The target is prefoldin subunit beta from Candidatus Aenigmatarchaeota archaeon, part of a chaperone that captures unfolded proteins. Its site combines a helical surface with neighboring strands and loops, and the binder is an antibody Fv.

Target sequence: MMTDQEQAQLVGQAQSYQQQMQNFMVQKETLNMQLMEVKKAIEDLEGTNDAEVYKISGPLLIKTKQADAQKELKEKQELLEARVKNIDKKETQIKEKIEEIREKLTKGSGASAG

Starting binder: VH: QVQLVQSGAEVKKPGSSVKVSCKASGGSFSRDLISWVRQAPGQGLEWMGWIIPILGMTNYAQKFQGRVIITADESSNTAYMELNSLKSEDTAVYYCAKGGQYSAGILKPPYGGALYIWGQGTMVTVSS VL: DIVLTQTPLSLPVSLGDQASISCRSSQSLLDSDGNNYLHWYLQKPGQSPKLLIYKASNRLSGVPDRFSGSGSGTDFTLKISRVEAEDLGVYFCSQSLSPSTLTFGAGTKLELK

Predicted complex (target, then binder):
Amino acid sequence: MMTDQEQAQLVGQAQSYQQQMQNFMVQKETLNMQLMEVKKAIEDLEGTNDAEVYKISGPLLIKTKQADAQKELKEKQELLEARVKNIDKKETQIKEKIEEIREKLTKGSGASAG
Amino acid sequence: QVQLVQSGAEVKKPGSSVKVSCKASGGSFSRDLISWVRQAPGQGLEWMGWIIPILGMTNYAQKFQGRVIITADESSNTAYMELNSLKSEDTAVYYCAKGGQYSAGILKPPYGGALYIWGQGTMVTVSS
Amino acid sequence: DIVLTQTPLSLPVSLGDQASISCRSSQSLLDSDGNNYLHWYLQKPGQSPKLLIYKASNRLSGVPDRFSGSGSGTDFTLKISRVEAEDLGVYFCSQSLSPSTLTFGAGTKLELK
């Protein structure tokens, strides 16, 4: 039989994990938006016959070789994909911890104070 | 097939301001380079400046520096050109036109940076 | 600024004539990528300009093959092999060597004799 203090600690832990999950979901959404932008830029460069494009750096337009811009964007794509994969792993781990707490709360007491 | 639709004709007094709108339909223009070009009656074309709406990045022709303000509202898919301290020589048709494309820090100049889609034009008449 | 000088300013023709329009630039428009950043537009009466030729010699899709552009560096030519009524209007050259500034020629009016 779980004490009131033990039950409150488990509820607090679950709330903390749920907040972490929500933070990861926001981070992943941002990374996926960036990834979509990089993929679009790579696709646009593959469709151009121009040897040079303009890189935007603050207020400046810098003429850059198409091949160099494409290489830089592909490297950025790989980095963003690795970061998304890392977040997926963290989400899985947290989902498992939330399920463990839910099982403990269900077995020890059905107090769904909703 | 993106189209650019501009606001209606305006009659203004010297010293006042005008704000012309340019709305894209059939697609988003937030990543496009949108230029403003004017044409006085019986005269040639004069480039005024451009904006890349998603960045809010602008570039103005030196002749209009300090008098022109180019803005965009992404939510309404609309660009604006405001010209201040109007004079009679500002009487012209004002066009918006589409040229470059922007993605992830790169401006790509399709058609070599030529203006390949034009709005219908907005007549602005400045008279006393 | 790069100045574009068009000649002639007015070109009277009969239908079926060949027409030739010149654009001269104050600076070379040939970029290190081997392309010339010079474009041609047609503005028909009461209409917005429309792009015809980009990067000196490339026709935009839907532009008839009677239009051809040529030239390099500072001297460029637009030719119409057989003028039709729909070709009448004002032709402008334009340069885009730098996206920071665009300039236009003064225009050439193609009109019936």
């Amino acid at each position: 039989m779980m004490t009131d203090q033990e039950q409150a600690q488990l509820v607090g832990q679950a709330q903390s994990y749920q907040q972490q999950m929500q933070n990861f979901m926001v981070q992943k959404e941002t990374l996926n938006m960036q990834l979509m932008e990089v993929k679009k830029a790579i696709e646009d460069l593959e469709g151009t016959n121009d040897a040079e494009v303009y890189k935007i750096s603050g207020p400046l337009l810098i003429k850059t070789k198409q091949a160099d811009a494409q290489k830089e964007l592909k490297e950025k794509q790989e980095l963003l994909e690795a970061r998304v994969k890392n977040i997926d792993k963290k989400e899985t781990q947290i989902k498992e911890k939330i399920e463990e707490i839910r099982e403990k709360l269900t077995k020890g007491s059905g107090a769904s104070a909703g | 097939q993106v189209q650019l639709v501009q606001s209606g004709a305006e009659v203004k007094k010297p010293g006042s301001s005008v704000k012309v709108s340019c709305k894209a339909s059939g697609g988003s223009f937030s990543r496009d380079l949108i230029s403003w070009v004017r044409q006085a009656p019986g005269q040639g074309l004069e480039w005024m400046g451009w904006i890349i709406p998603i960045l809010g990045m602008t570039n103005y022709a030196q002749k209009f520096q300090g008098r022109v303000i180019i803005t965009a509202d992404e939510s309404s898919n609309t660009a604006y050109m405001e010209l201040n301290s109007l004079k009679s020589e500002d009487t012209a048709v004002y066009y918006c036109a589409k040229g470059g494309q922007y993605s992830a820090g790169i401006l790509k100049p399709p058609y070599g940076g030529a203006l390949y889609i034009w709005g219908q034009g907005t007549m602005v008449t400045v008279s006393s | 600024d790069i100045v574009l000088t068009q000649t002639p300013l007015s070109l009277p023709v009969s239908l079926g004539d060949q027409a030739s329009i010149s654009c001269r630039s104050s600076q070379s428009l040939l970029d290190s990528d081997g392309n010339n950043y010079l474009h041609w537009y047609l503005q028909k009466p009461g209409q917005s300009p429309k792009l015809l030729i980009y990067k000196a010699s490339n026709r935009l899709s839907g532009v008839p093959d009677r239009f051809s552009g040529s030239g390099s560096g500072t001297d460029f030519t637009l030719k119409i092999s057989r003028v039709e009524a729909e070709d009448l209007g004002v032709y402008f050259c334009s340069q885009s060597l730098s996206p920071s500034t665009l300039t236009f020629g003064a225009g050439t009016k193609l009109e019936l004799k």

Numbering runs sequentially along each chain. All structures and binding effects here are model predictions, so experiments might show something different.

## Heavy-chain 57 and 107

Is binding tighter or looser after changing heavy-chain methionine 57 to leucine and leucine 107 to serine? Far looser, by prediction. In the starting design, both residues rest against target Ile56 and Leu61, while heavy-chain Met57 also meets target Pro59 and heavy-chain Leu107 pairs backbones with target Tyr54. The variant cannot be placed reliably. Lost hydrophobic contact is a plausible cause, though neither edit is isolated. The starting design remains the incumbent, the best so far.

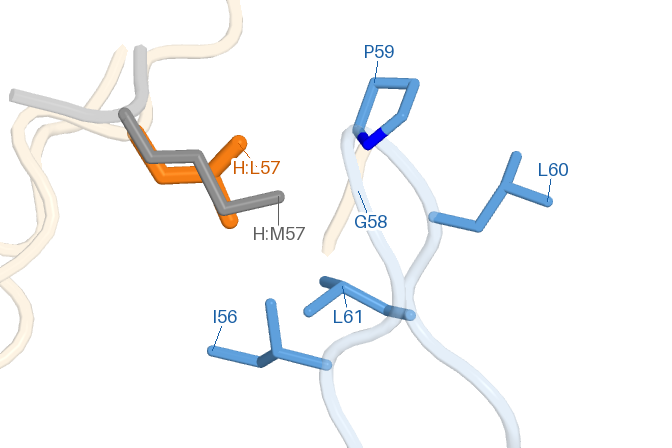
Heavy-chain methionine 57 to leucine is overlaid on the earlier pose near target Ile56, Pro59 and Leu61, with the old side chain gray, the new orange and target residues blue. Throughout, dashed lines are the polar contacts of just the one model drawn; the text follows the consensus of the predictions, so the two can differ.

## Heavy-chain 108

Should I expect heavy-chain lysine 108 to serine to leave binding intact, or change it? Expect a change for the better. Lysine hydrogen-bonds to the backbone of target Asp44 and touches Thr48, whereas serine simply sits against Asp44. Heavy-chain Gln101 now reaches target Asp44, and heavy-chain Ser103 engages target Glu37 and Lys40, though contacts with target Tyr54 and Leu61 are reduced. The shorter side chain may let the loop settle against the helix. This variant becomes the incumbent.

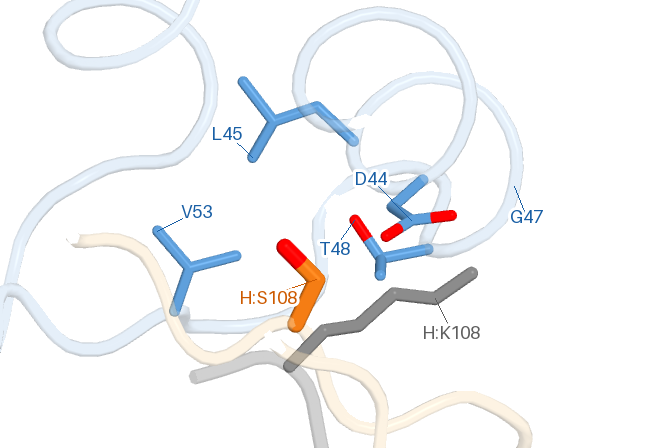
Heavy-chain lysine 108 to serine appears beside target Asp44, Leu45 and Thr48.

## Heavy-chain 106 and 108

Is changing heavy-chain isoleucine 106 to aspartate and serine 108 to phenylalanine harmful or helpful? Very harmful, the prediction says. The isoleucine lies against target Val53 and Lys55, and the serine against target Asp44, but the variant has no dependable bound structure. A charge in a hydrophobic contact, crowding beside the helix, or both could be responsible. Neither edit is kept.

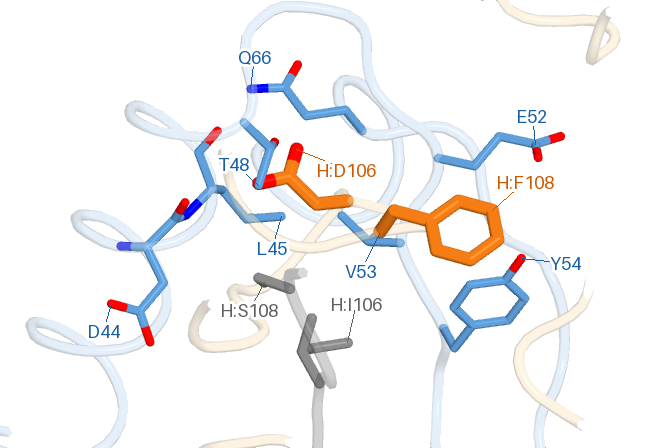
Heavy-chain isoleucine 106 to aspartate and serine 108 to phenylalanine are overlaid on the earlier pose near target Asp44 and Val53.

## Heavy-chain 55

What would you expect heavy-chain leucine 55 to tyrosine to do to binding? Probably weaken it greatly. Leucine helps cover target Ile56, and with tyrosine the model finds no convincing placement. The larger, hydroxyl-bearing ring may not fit this hydrophobic cluster. Leucine stays.

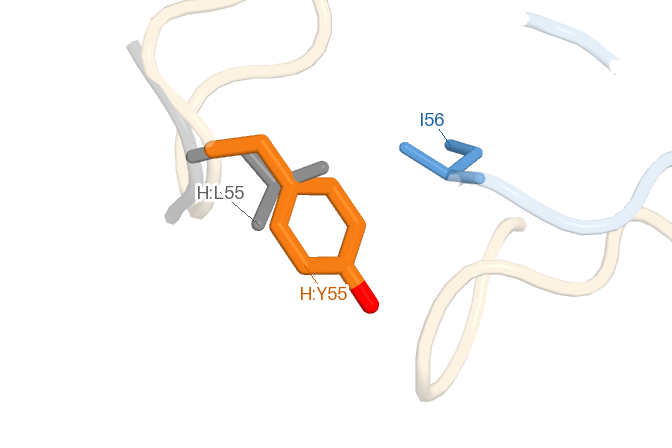
Heavy-chain leucine 55 to tyrosine is overlaid on the earlier pose beside target Ile56.

## Light-chain 32 and 33

Is the variant with light-chain serine 32 to lysine and aspartate 33 to lysine an upgrade or a downgrade? Neither; it is a predicted sideways move. Both original residues hydrogen-bond to target Glu52, although the aspartate brings a like charge close. Light-chain Lys32 finds no lasting partner, while Lys33 forms a salt bridge with target Asp50. Light-chain Asp31 loses its bridge to target Lys63, so gains and losses may cancel. The incumbent stands.

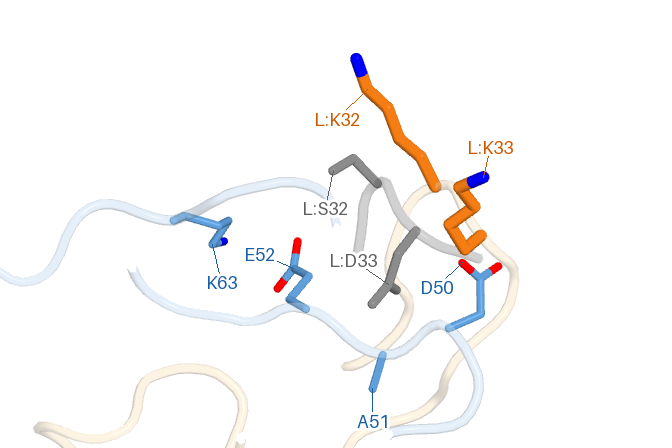
Light-chain serine 32 to lysine and aspartate 33 to lysine appear near target Asp50, Glu52 and Lys63.

## Light-chain 31

Is light-chain aspartate 31 to tyrosine an upgrade over the incumbent? No, it is a computed downgrade. Tyrosine leans on target Glu52 and Lys63 but gives up aspartate's salt bridge to the latter. Elsewhere, bonds form to target Glu37 and Asp50, while heavy-chain contacts with target Lys40 and Asp44 disappear. The charge pair seems more useful than the ring, and aspartate stays.

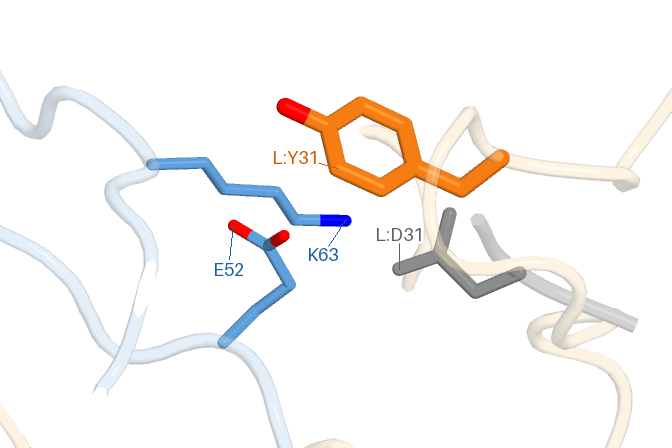
Light-chain aspartate 31 to tyrosine appears beside target Glu52 and Lys63.

## Heavy-chain 31 and 109

Tighter or looser binding after heavy-chain arginine 31 to asparagine and proline 109 to leucine? Tighter, as modelled. Position 31 trades a salt bridge with target Glu37 for contact with Lys40. The proline only grazes target Thr48 and Glu52, whereas leucine pairs backbones with Glu52 and rests on target Tyr54. Unlike proline, leucine has a backbone NH to donate, which may extend the strand pairing. Light-chain Asp33 also gains a salt bridge to target Lys63. Both edits enter the incumbent, their separate contributions unknown.

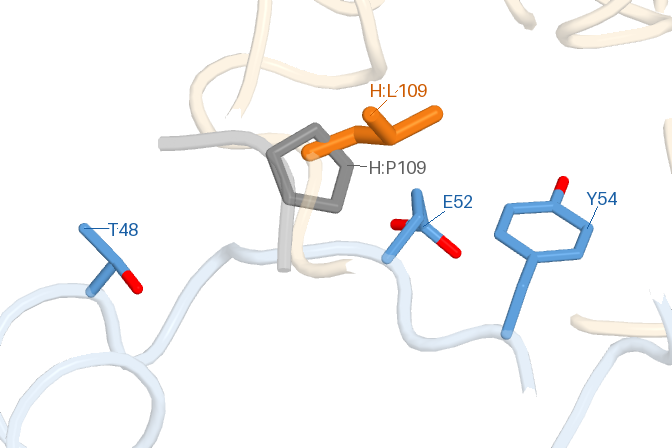
Heavy-chain proline 109 to leucine appears with target Thr48, Glu52 and Tyr54.

## Light-chain 100

Should I expect light-chain serine 100 to proline to change binding? Expect it to stay about intact. Serine merely brushes target Leu61 and proline makes no consistent contact, so little seems to depend on this position. The edit is not kept.

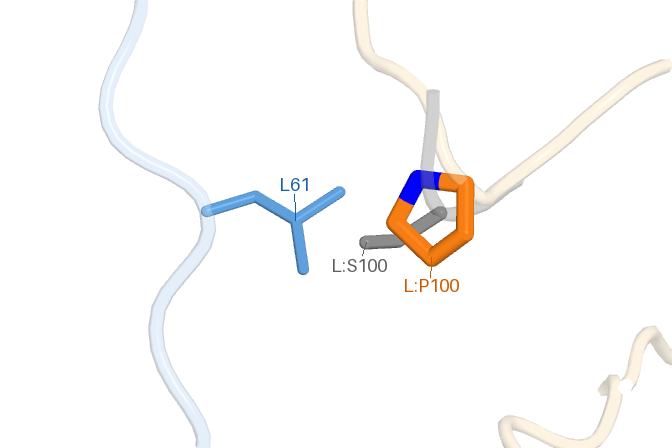
Light-chain serine 100 to proline appears near target Leu61.

## Heavy-chain 104 and 106

Is changing heavy-chain alanine 104 to tryptophan and isoleucine 106 to tyrosine harmful or helpful? Harmful, by prediction. Tryptophan keeps alanine's contacts with target Glu37 and Val38 and adds Gln34 and Lys76. Tyrosine keeps isoleucine's contacts with target Lys55 and Leu73 and adds Val53, Ala69 and a hydrogen bond to Glu72. However, heavy-chain Asn31, Gln101 and Ser103 each lose an interaction with the target helix, suggesting that the big rings displace their neighbors. Both edits are dropped.

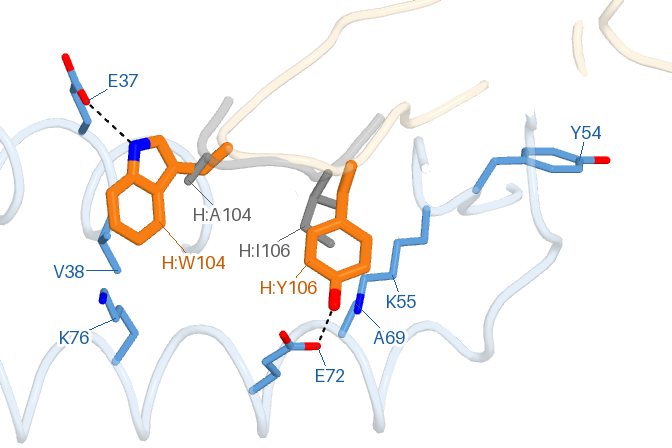
Heavy-chain alanine 104 to tryptophan and isoleucine 106 to tyrosine appear among target Glu37, Val38, Lys55 and Glu72.

## Heavy-chain 31 and 109 again

What would you expect from heavy-chain asparagine 31 to tyrosine with leucine 109 to asparagine? Probably stronger binding, the model suggests. Tyrosine retains the contact with target Lys40 and adds packing and a hydrogen bond to Glu37. The new asparagine loses leucine's contact with target Tyr54 but preserves the backbone pairing with Glu52. That glutamate gains a bond to the backbone of heavy-chain Gly113, while shedding both attractive and repulsive light-chain interactions. Either edit could account for the gain, and both join the incumbent.

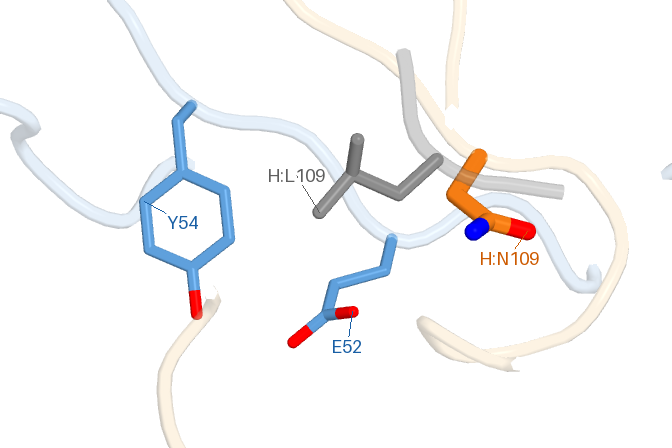
Heavy-chain leucine 109 to asparagine appears beside target Glu52 and Tyr54.

## Heavy-chain 107 and light-chain 96

Is heavy-chain leucine 107 to lysine with light-chain serine 96 to threonine an upgrade or a downgrade? A steep predicted downgrade. The leucine pairs backbones with target Tyr54 and covers Ile56, while the serine hardly reaches target Glu52. No trustworthy complex emerges for the variant. Charge on the hydrophobic patch is the likelier culprit, though this is unproven. The incumbent holds.

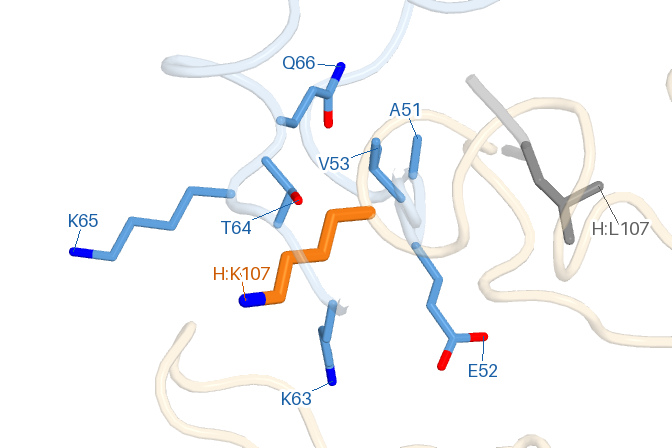
Heavy-chain leucine 107 to lysine is overlaid on the earlier pose near target Glu52, Val53 and Lys63.

## Heavy-chain 108 and light-chain 31

Is heavy-chain serine 108 to leucine with light-chain aspartate 31 to glutamate an upgrade over the incumbent? No, it is a large computed downgrade. Leucine presses on target Asp44 and Val53, which serine only skims, and other heavy-chain contacts with target Lys40 and Asp44 vanish. Glutamate, despite its matching charge, loses aspartate's salt bridge to target Lys63. Extra size may upset the fit at either position, outweighing new contacts with target Tyr54 and Leu61. Neither edit is kept.

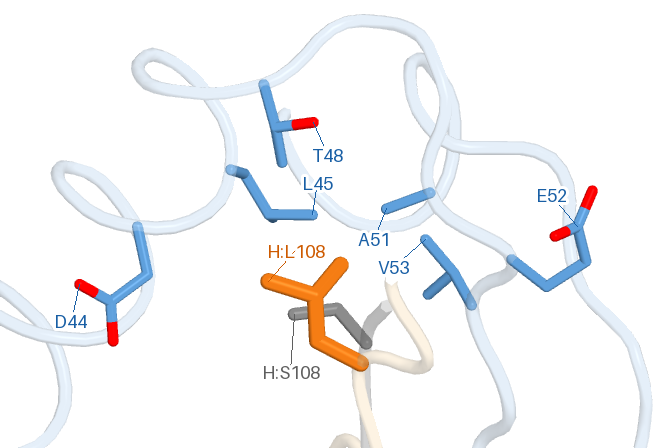
Heavy-chain serine 108 to leucine appears among target Asp44, Leu45 and Val53.

## Heavy-chain 57 and light-chain 98

Tighter or looser after heavy-chain methionine 57 to glutamine and light-chain serine 98 to tyrosine? Looser, by prediction. Methionine lies across target Ile56, Pro59 and Leu61, which the more polar glutamine scarcely reaches. Light-chain position 98 has no stable target contact before or after, so the lost hydrophobic packing is the more plausible explanation. The incumbent is unchanged.

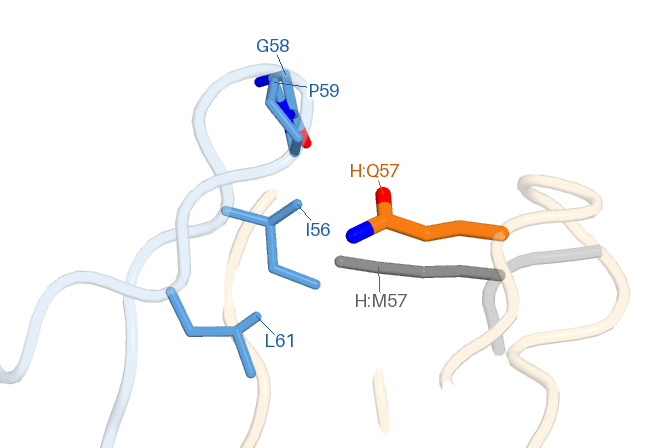
Heavy-chain methionine 57 to glutamine appears beside target Ile56, Pro59 and Leu61.

## Heavy-chain 102 and 103

Is changing heavy-chain tyrosine 102 to glutamate and serine 103 to aspartate harmful or helpful? Severely harmful, as modelled. The tyrosine covers target Ile56, and the serine bonds to the backbone of target Glu37 while touching Lys40 and Ala41. The variant's placement is uncertain, but two acids would plausibly suit neither the hydrophobic patch nor a helix bearing target Glu37 and Asp44. Both edits are dropped.

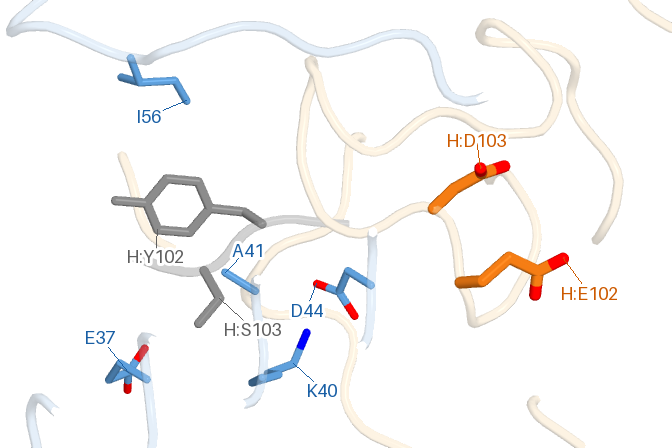
Heavy-chain tyrosine 102 to glutamate and serine 103 to aspartate are overlaid on the earlier pose near target Glu37, Asp44 and Ile56.

## Heavy-chain 104

What would you expect heavy-chain alanine 104 to arginine to do to binding? Probably weaken it sharply. Alanine tucks against target Glu37 and Val38, while arginine yields no credible bound arrangement. A long, charged side chain may not fit here, even with an acid nearby. Alanine stays.

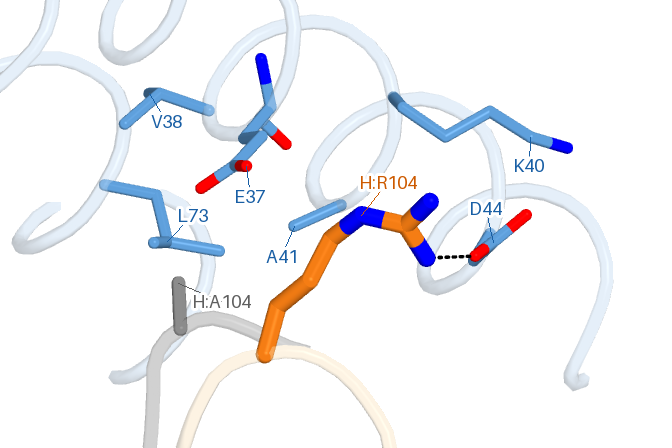
Heavy-chain alanine 104 to arginine appears near target Glu37, Val38 and Leu73.

## The resulting design

Which design comes out best? It carries heavy-chain arginine 31 to tyrosine, lysine 108 to serine and proline 109 to asparagine. It is predicted to bind far better than the start, with moderate confidence in the modelled interface.

Final binder: VH: QVQLVQSGAEVKKPGSSVKVSCKASGGSFSYDLISWVRQAPGQGLEWMGWIIPILGMTNYAQKFQGRVIITADESSNTAYMELNSLKSEDTAVYYCAKGGQYSAGILSNPYGGALYIWGQGTMVTVSS VL: DIVLTQTPLSLPVSLGDQASISCRSSQSLLDSDGNNYLHWYLQKPGQSPKLLIYKASNRLSGVPDRFSGSGSGTDFTLKISRVEAEDLGVYFCSQSLSPSTLTFGAGTKLELK

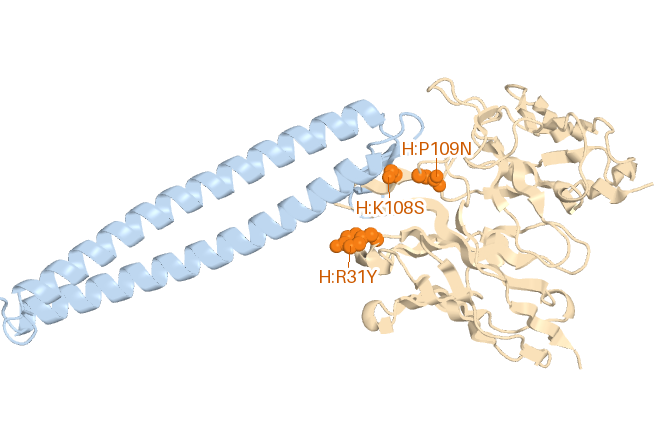
The final complex shows the target in pale blue, the binder in pale orange and side chains that differ from the start as orange spheres.

What does this target want from a binder? The predictions favor a heavy-chain loop that pairs with the target's strand, joining the backbones of heavy-chain Gly105, Leu107 and Asn109 to target Ile56, Tyr54 and Glu52. They favor hydrophobic cover over target Ile56, Pro59 and Leu61, supplied by heavy-chain Trp50, Leu55, Met57, Tyr102 and Leu107, with heavy-chain Ile106 against target Lys55 and Leu73. Along the helix, they prefer small residues at heavy-chain 103, 104 and 108 and accommodate tyrosine at heavy-chain 31. Light-chain Asp31 and Asp33 meet the charge of target Lys63.

The predictions disfavor bulk at heavy-chain 55, 104 and 108, and replacing light-chain Asp31. On evidence from paired edits only, they also argue against acids at heavy-chain 102, 103 and 106, and polar or charged side chains at heavy-chain 57 and 107.